The target is the flagellar secretion chaperone FliS from Gammaproteobacteria: MFTEESGFDAYQQVDVEAQAAAASPYQLVLMLIEGFLDTLTRAEGHMEAKRFKEKGEAIARCLDIIGGLNSALDMERGGEMAEQMNRLYDFCSLRLFEASTGNDATKLAEVREVMTNIQEGWKNFGVAHGNN

The starting nanobody, numbered sequentially along its chain, is: QVQLQESGGGSVQAGGSLTLSCAASGYTYSIKLMGWFRQAPGKENEGVAAISLSLGLTTYADSVKGRFTISRDNAKDTVYLRMNSLKPEDTAIYYCASSTRPGAPWEEFDYWGQGTQVTVSS

Modelled complex:
Amino acid sequence: MFTEESGFDAYQQVDVEAQAAAASPYQLVLMLIEGFLDTLTRAEGHMEAKRFKEKGEAIARCLDIIGGLNSALDMERGGEMAEQMNRLYDFCSLRLFEASTGNDATKLAEVREVMTNIQEGWKNFGVAHGNN
Amino acid sequence: QVQLQESGGGSVQAGGSLTLSCAASGYTYSIKLMGWFRQAPGKENEGVAAISLSLGLTTYADSVKGRFTISRDNAKDTVYLRMNSLKPEDTAIYYCASSTRPGAPWEEFDYWGQGTQVTVSS
């Protein structure tokens, strides 16, 4: 019998945490982006259903993930790429809050597009460099 | 229940500055969002700026970006709208509004003040 909390939620939390503990820095970034995109999908559903408290909580989790990705950038060694990533993460953070206040799914779609492009770039980098 | 009281409105010449304040009272611990709205004569009410009290994030209408700043006083249940480089088209009644739902969109803010007039003359 499943608990009042969804068994799927508990399983996902444990699974992500275990993967993070064993993952390389490269794989950790990919797992965070995947978690972001999953959470963004939940926010989209809450927005459509007018569950504004749940939408706000999902948006806050998205912002936490982006904040972590942004703070991990090595601005001193990363050069123009780190600066570009910083600007993309700042853009996504602003668009997420704007999307929430405007109840505007098109702004969530813009954020999804940016993060998907970043994810693809990281996947391609990992293939070229041996998944490090 | 939440009550909101605006102050700081008035008349100013173009290029001038004003700061509006909005004091919240009542069940203020439940407030998650606060924002400023304006209604010019013959126009629809529009969102101007909003702040998430839990996240500290702010957003602005395109027409006021770079000129207006929303901020809060953490020691008081008060938010401010600092309006710089005012233009005649900023003339409107400005309303403070709040929501207890952190994800509330502009149209679903729960509590509203009575409004304060801002007039910008050329």
């Amino acid at each position: 019998m499943f608990t009042e909390e969804s068994g799927f939620d508990a399983y996902q939390q444990v699974d992500v945490e275990a993967q993070a503990a064993a993952a390389s820095p490269y794989q950790l970034v990919l797992m965070l982006i995947e978690g972001f995109l999953d959470t963004l999908t939940r926010a989209e559903g809450h927005m459509e259903a007018k569950r504004f408290k749940e939408k706000g909580e999902a948006i806050a989790r998205c912002l936490d993930i982006i904040g972590g990705l942004n703070s991990a950038l090595d601005m001193e060694r990363g050069g123009e790429m780190a600066e570009q990533m910083n600007r993309l993460y700042d853009f996504c953070s602003l668009r997420l809050f704007e999307a929430s206040t405007g109840n505007d799914a098109t702004k969530l779609a813009e954020v999804r597009e940016v993060m998907t492009n970043i994810q693809e770039g990281w996947k391609n980098f990992g293939v070229a460099h041996g998944n490090n | 229940q939440v009550q909101l009281q605006e102050s700081g409105g008035g008349s100013v010449q173009a290029g001038g500055s004003l700061t509006l304040s909005c004091a919240a009272s009542g069940y203020t611990y439940s407030i998650k969002l606060m924002g400023w709205f304006r209604q010019a004569p013959g126009k629809e009410n529009e969102g101007v700026a909003a702040i998430s009290l839990s996240l500290g994030l702010t957003t602005y209408a395109d027409s006021v970006k770079g000129r207006f700043t929303i901020s809060r006083d953490n020691a008081k249940d008060t938010v401010y709208l600092r309006m710089n480089s005012l233009k005649p088209e900023d003339t409107a009644i400005y309303y403070c509004a709040s929501s207890t739902r952190p994800g509330a969109p502009w149209e679903e803010f729960d509590y509203w003040g009575q409004g304060t007039q801002v007039t910008v003359s050329s």

All structures and binding effects described here are computed predictions, not laboratory measurements.

The first candidate carries L57S, P102R and A104P and is predicted to bind worse than the starting nanobody, which remains the template, the design on which new substitutions are made. In the template, Leu57 of CDR2 rests against FliS Leu63 and Phe97, while in CDR3 Pro102 meets FliS Gly56 and Ala104 only grazes the target. The candidate has no reliable bound pose. Serine may give up useful hydrophobic contact, but its effect cannot be separated from the CDR3 changes.

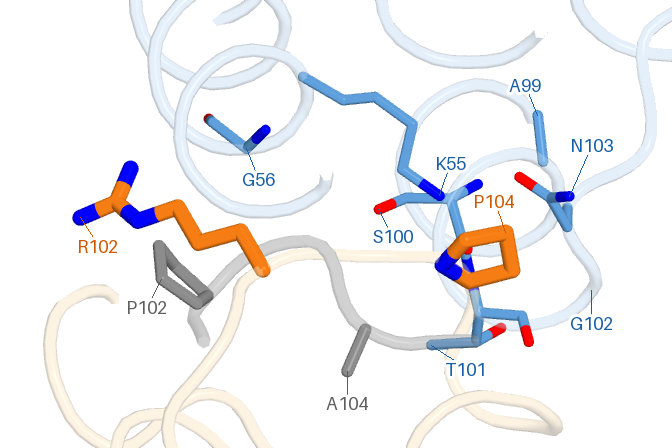
P102R and A104P are overlaid on the template's pose near FliS Gly56, Ser100 and Thr101, with old side chains gray, new ones orange and target residues blue. Dashes in these pictures mark polar contacts in a single prediction; the description keeps to bonds found in a majority of the models.

Combining S52D, L55M and D110E is expected to enhance affinity greatly, and this candidate becomes the template. Asp52 lies against FliS Phe97, as serine did, and neither acid at binder position 110 makes a steady contact. Met55 settles onto FliS Leu63, which leucine barely reached. The longer, flexible methionine is a plausible source of the gain, although it is not tested alone.

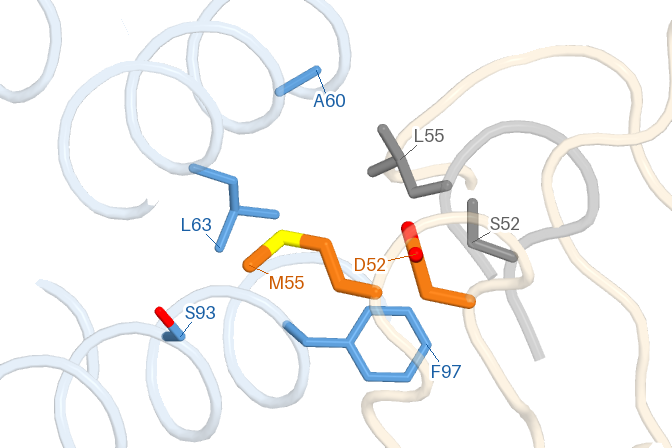
S52D and L55M are shown with FliS Ala60, Leu63, Ser93 and Phe97.

D52K alone leaves predicted binding about the same and is not kept. Lysine preserves aspartate's contact with FliS Phe97 and also reaches the target's Leu63. Since opposite charges perform alike, charge probably matters little at this position.

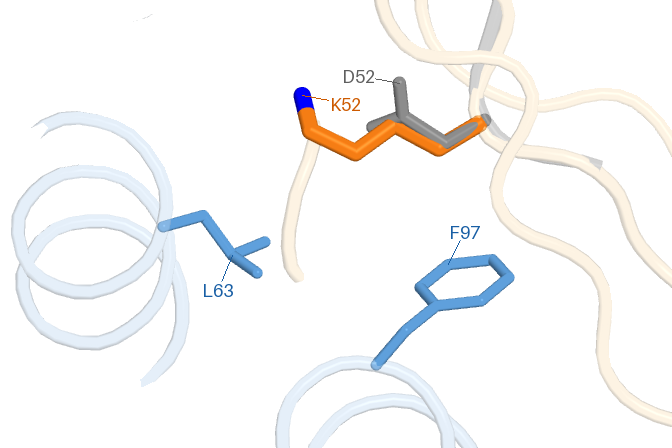
D52K appears beside FliS Leu63 and Phe97, with the template overlaid on the new pose.

With L33R, L57F and G103P, the next candidate comes out far behind in the prediction and is discarded. The template's Leu33 and Leu57 both touch FliS Phe97, and the backbone of its Gly103 hydrogen-bonds to FliS Lys55 and Ser100. No dependable pose shows the new contacts. Arginine would bring charge to a hydrophobic contact, phenylalanine adds bulk, and proline restricts the backbone and removes its amide hydrogen, so any of them could be responsible.

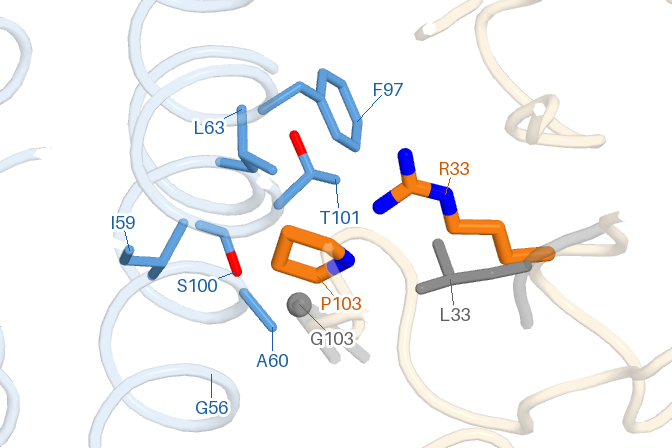
G103P and L33R are shown with FliS Ile59, Leu63, Phe97 and Ser100.

The set L33K, A50D and D52A is computed to be highly unfavorable, so the template stands. Binder Leu33 and Asp52 originally contact FliS Phe97, and Ala50 just brushes it. The candidate cannot be placed with confidence, but the cost may come from partly burying two new charges beside that aromatic ring.

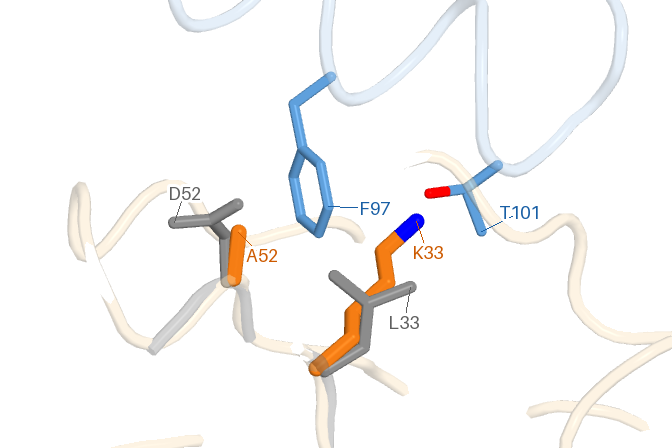
L33K and D52A are overlaid on the template's pose beside FliS Phe97 and Thr101.

The single substitution G103F is predicted to be helpful and enters the template. Phe103 keeps glycine's backbone hydrogen bonds to FliS Lys55 and Ser100 and adds a ring that lies against the target's Ile59, Ala60, Leu63 and Phe97. Covering this hydrophobic patch apparently outweighs a lost contact between binder Thr59 and FliS Glu98. An interface glycine can thus mark room for a side chain.

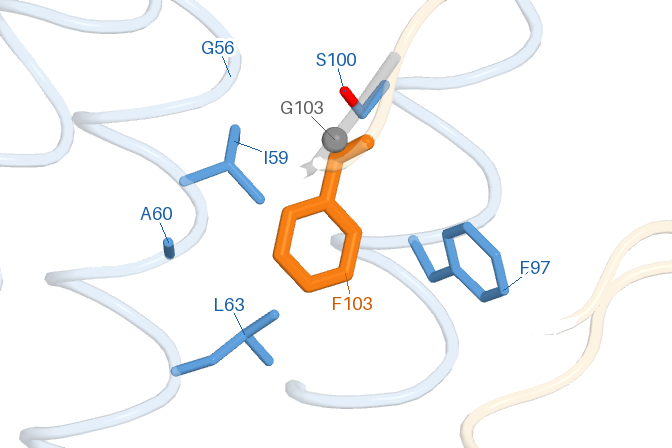
G103F is shown among FliS Ile59, Ala60, Leu63 and Phe97.

On its own, L33I is expected to reduce affinity, and the template keeps leucine. Both isomers touch FliS Phe97, so the contacts do not explain the difference. Isoleucine branches closer to the backbone and may fit less comfortably in this setting.

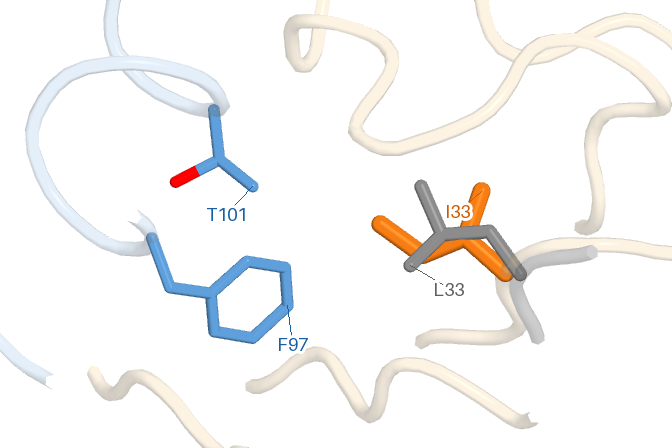
L33I is drawn with FliS Phe97 and Thr101.

A candidate bearing Y29D and S99V comes out ahead in the prediction, and both substitutions are carried forward. Neither position touches the target steadily, before or after. An indirect effect on the shape of CDR1 or CDR3 is possible, but the contacts offer no explanation.

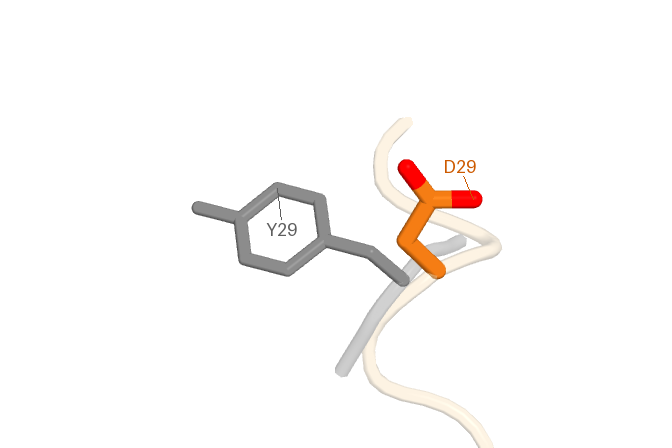
Y29D is shown with no target residue close enough to draw.

Together, L33V, T59N and E108F are predicted to be very harmful and are dropped. In the template, Leu33 contacts FliS Phe97, Thr59 contacts FliS Phe97 and Thr101, and Glu108 leans on FliS Phe52. The candidate's pose is uncertain. The shorter valine and more polar asparagine might weaken the nonpolar cover of the target's Phe97, though E108F could also contribute.

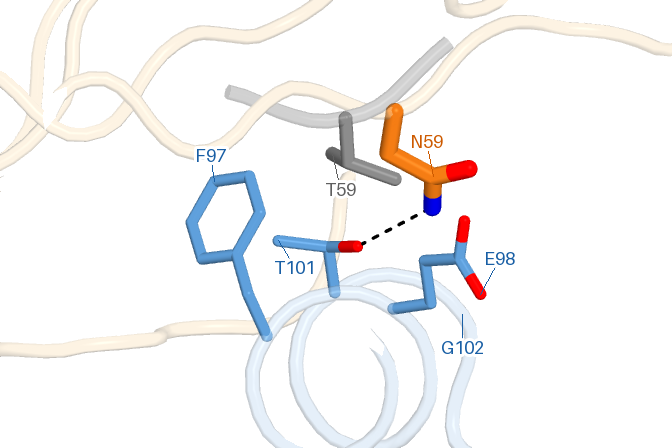
T59N appears with FliS Phe97, Glu98 and Thr101.

T59S is predicted to be harmless but brings no clear gain, so threonine stays. Serine retains the contacts with FliS Phe97 and Thr101, hydrogen-bonds to the latter and touches FliS Glu98. Elsewhere, binder Phe103 reaches FliS Gly56, and binder Asp62 no longer sits near the like-charged Glu98. Additional contacts do not guarantee better predicted binding.

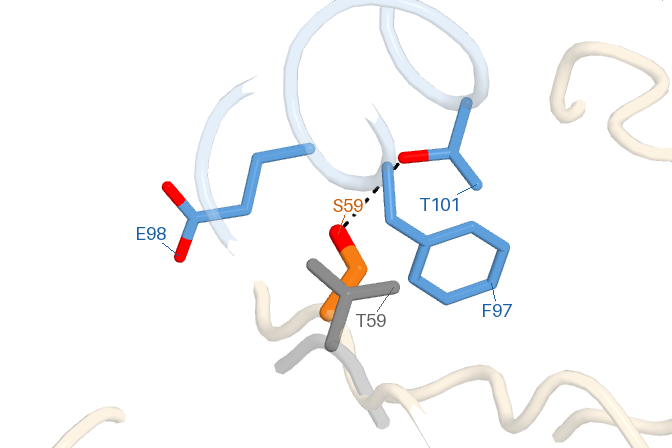
T59S is shown beside FliS Phe97, Glu98 and Thr101.

The candidate with L33I, F103Y and P105V is predicted to bind better and becomes the template. Ile33 still touches FliS Phe97. Tyr103 covers the same hydrophobic patch as phenylalanine, keeps the backbone hydrogen bond to FliS Ser100 and regains one to FliS Lys55 that the preceding template lacked. Val105 keeps proline's contact with FliS Phe52 but loses the one with Asn103. The target's Glu98 loses both a salt bridge to binder Lys65 and a like-charge approach from binder Asp62. Because L33I alone was unfavorable, its companions probably outweigh its cost or change how it fits.

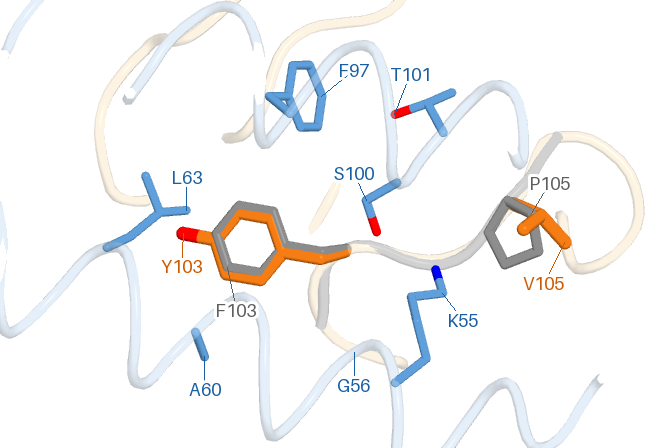
F103Y and P105V are shown with FliS Lys55, Leu63, Phe97 and Ser100.

Introducing I33L, A50N and T59V is computed to be unfavorable, leaving the template unchanged. Leu33 maintains contact with FliS Phe97, and Asn50, like alanine, only skims the target. Val59 loses threonine's contact with FliS Thr101, although binder Ala104 and Val105 gain contacts there. Binder Arg101 also parts from FliS Lys53. Removing a hydroxyl at position 59 or adding a polar group at position 50 may be costly, but neither is isolated.

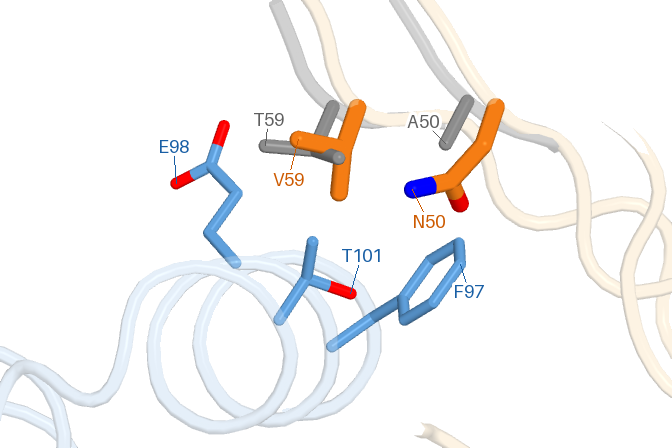
T59V and A50N are drawn with FliS Phe97, Glu98 and Thr101.

The pair V105L and W106N comes out behind in the prediction and is not retained. Leu105 keeps the contact with FliS Phe52 and adds one with Asn103. Asn106 preserves tryptophan's contact and backbone-to-backbone hydrogen bond with FliS Thr101, but binder Thr59 loses touch with the target's Glu98 and Thr101. The large tryptophan ring may help support this part of the interface.

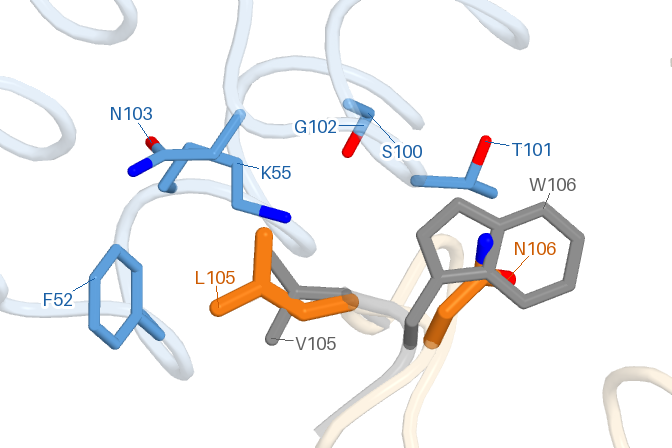
V105L and W106N appear near FliS Phe52, Thr101 and Asn103.

I33F, M55L and L57F together are expected to reduce affinity sharply, and the template is kept. Phe33 still meets FliS Phe97, and Phe57 retains leucine's contacts with FliS Ser93 and Phe97. However, binder positions 55 and 57 both lose the target's Leu63. This fits the earlier gain that accompanied Met55 and suggests that covering Leu63 matters.

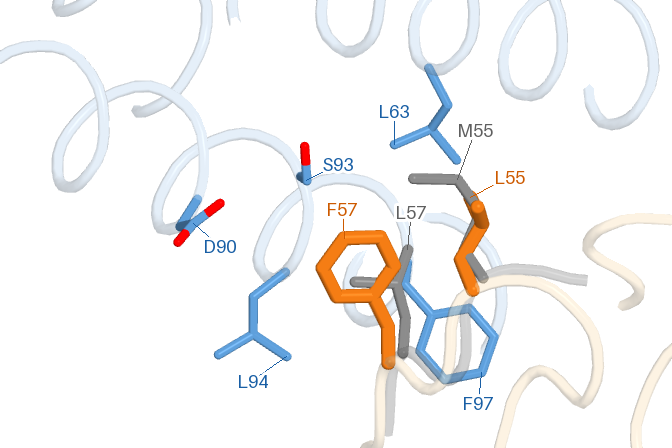
L57F and M55L are shown with FliS Leu63, Ser93 and Phe97.

A candidate carrying D52P, L57I and Y103I is predicted to bind far worse and is set aside. All three original residues contact FliS Phe97, and binder Leu57 and Tyr103 also contact FliS Leu63. With no trustworthy new pose, the reasons are tentative: proline may distort CDR2, and the isoleucines may not span the same surface.

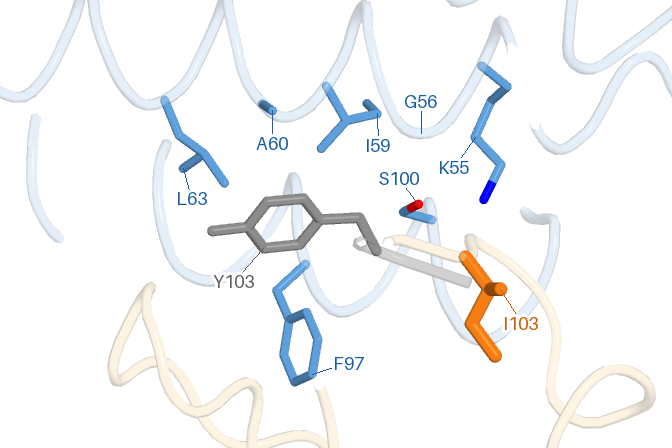
Y103I is overlaid on the template's pose among FliS Ile59, Ala60, Leu63 and Phe97.

The combination M55Y, P102I and Y103K is computed to be strongly unfavorable and is not adopted. In the template, Met55 touches FliS Leu63, Pro102 lightly brushes FliS Gly56, and Tyr103 covers the hydrophobic patch. The new contacts cannot be assigned reliably. A charged lysine seems poorly suited to that patch, although the other substitutions may share the blame.

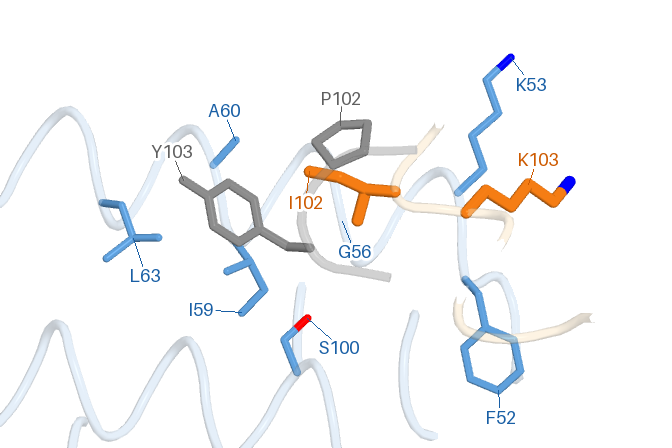
Y103K and P102I are overlaid on the template's pose near FliS Gly56, Ile59, Ala60 and Leu63.

The best design overall carries Y29D, L33I, S52D, L55M, S99V, G103Y, P105V and D110E. It has a confidently modelled interface and is predicted to bind far better than the starting nanobody. Its sequence is: QVQLQESGGGSVQAGGSLTLSCAASGYTDSIKIMGWFRQAPGKENEGVAAIDLSMGLTTYADSVKGRFTISRDNAKDTVYLRMNSLKPEDTAIYYCASVTRPYAVWEEFEYWGQGTQVTVSS

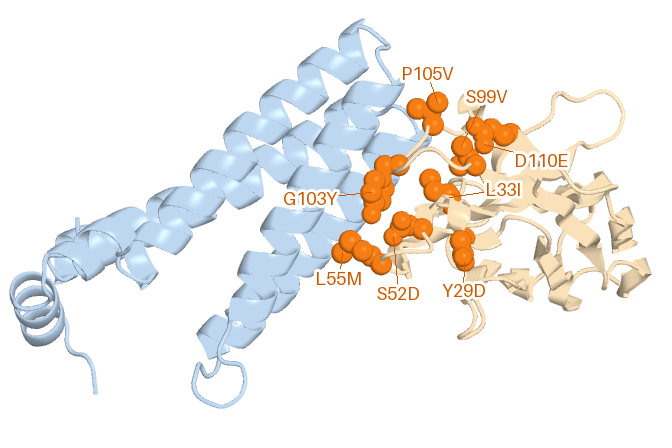
The whole final complex shows FliS in pale blue and the nanobody in pale orange, with side chains that differ from the start as orange spheres.

The predictions favor a binder that covers the hydrophobic helical surface around FliS Phe97 and Leu63. The clearest preference is for an aromatic residue at binder position 103, whose ring also reaches FliS Ile59 and Ala60 while its backbone hydrogen-bonds to FliS Lys55 and Ser100. Around it, the favored binder has leucine or isoleucine at 33, methionine at 55, leucine at 57 and a small hydroxyl-bearing residue at 59, while position 52 accepts either charge. Binder Val105 and Glu108 rest on FliS Phe52, and binder Trp106 pairs its backbone with FliS Thr101. Binder Asp29 and Val99 are favored as a pair despite making no steady target contact.

The predictions disfavor candidates that put charge at binder positions 33, 50 or 103, introduce proline at 52 or 103, replace Leu57 or Trp106, or withdraw CDR2 from FliS Leu63. These warnings come from combined substitutions, so each is less certain than the predicted benefit of an aromatic ring at position 103.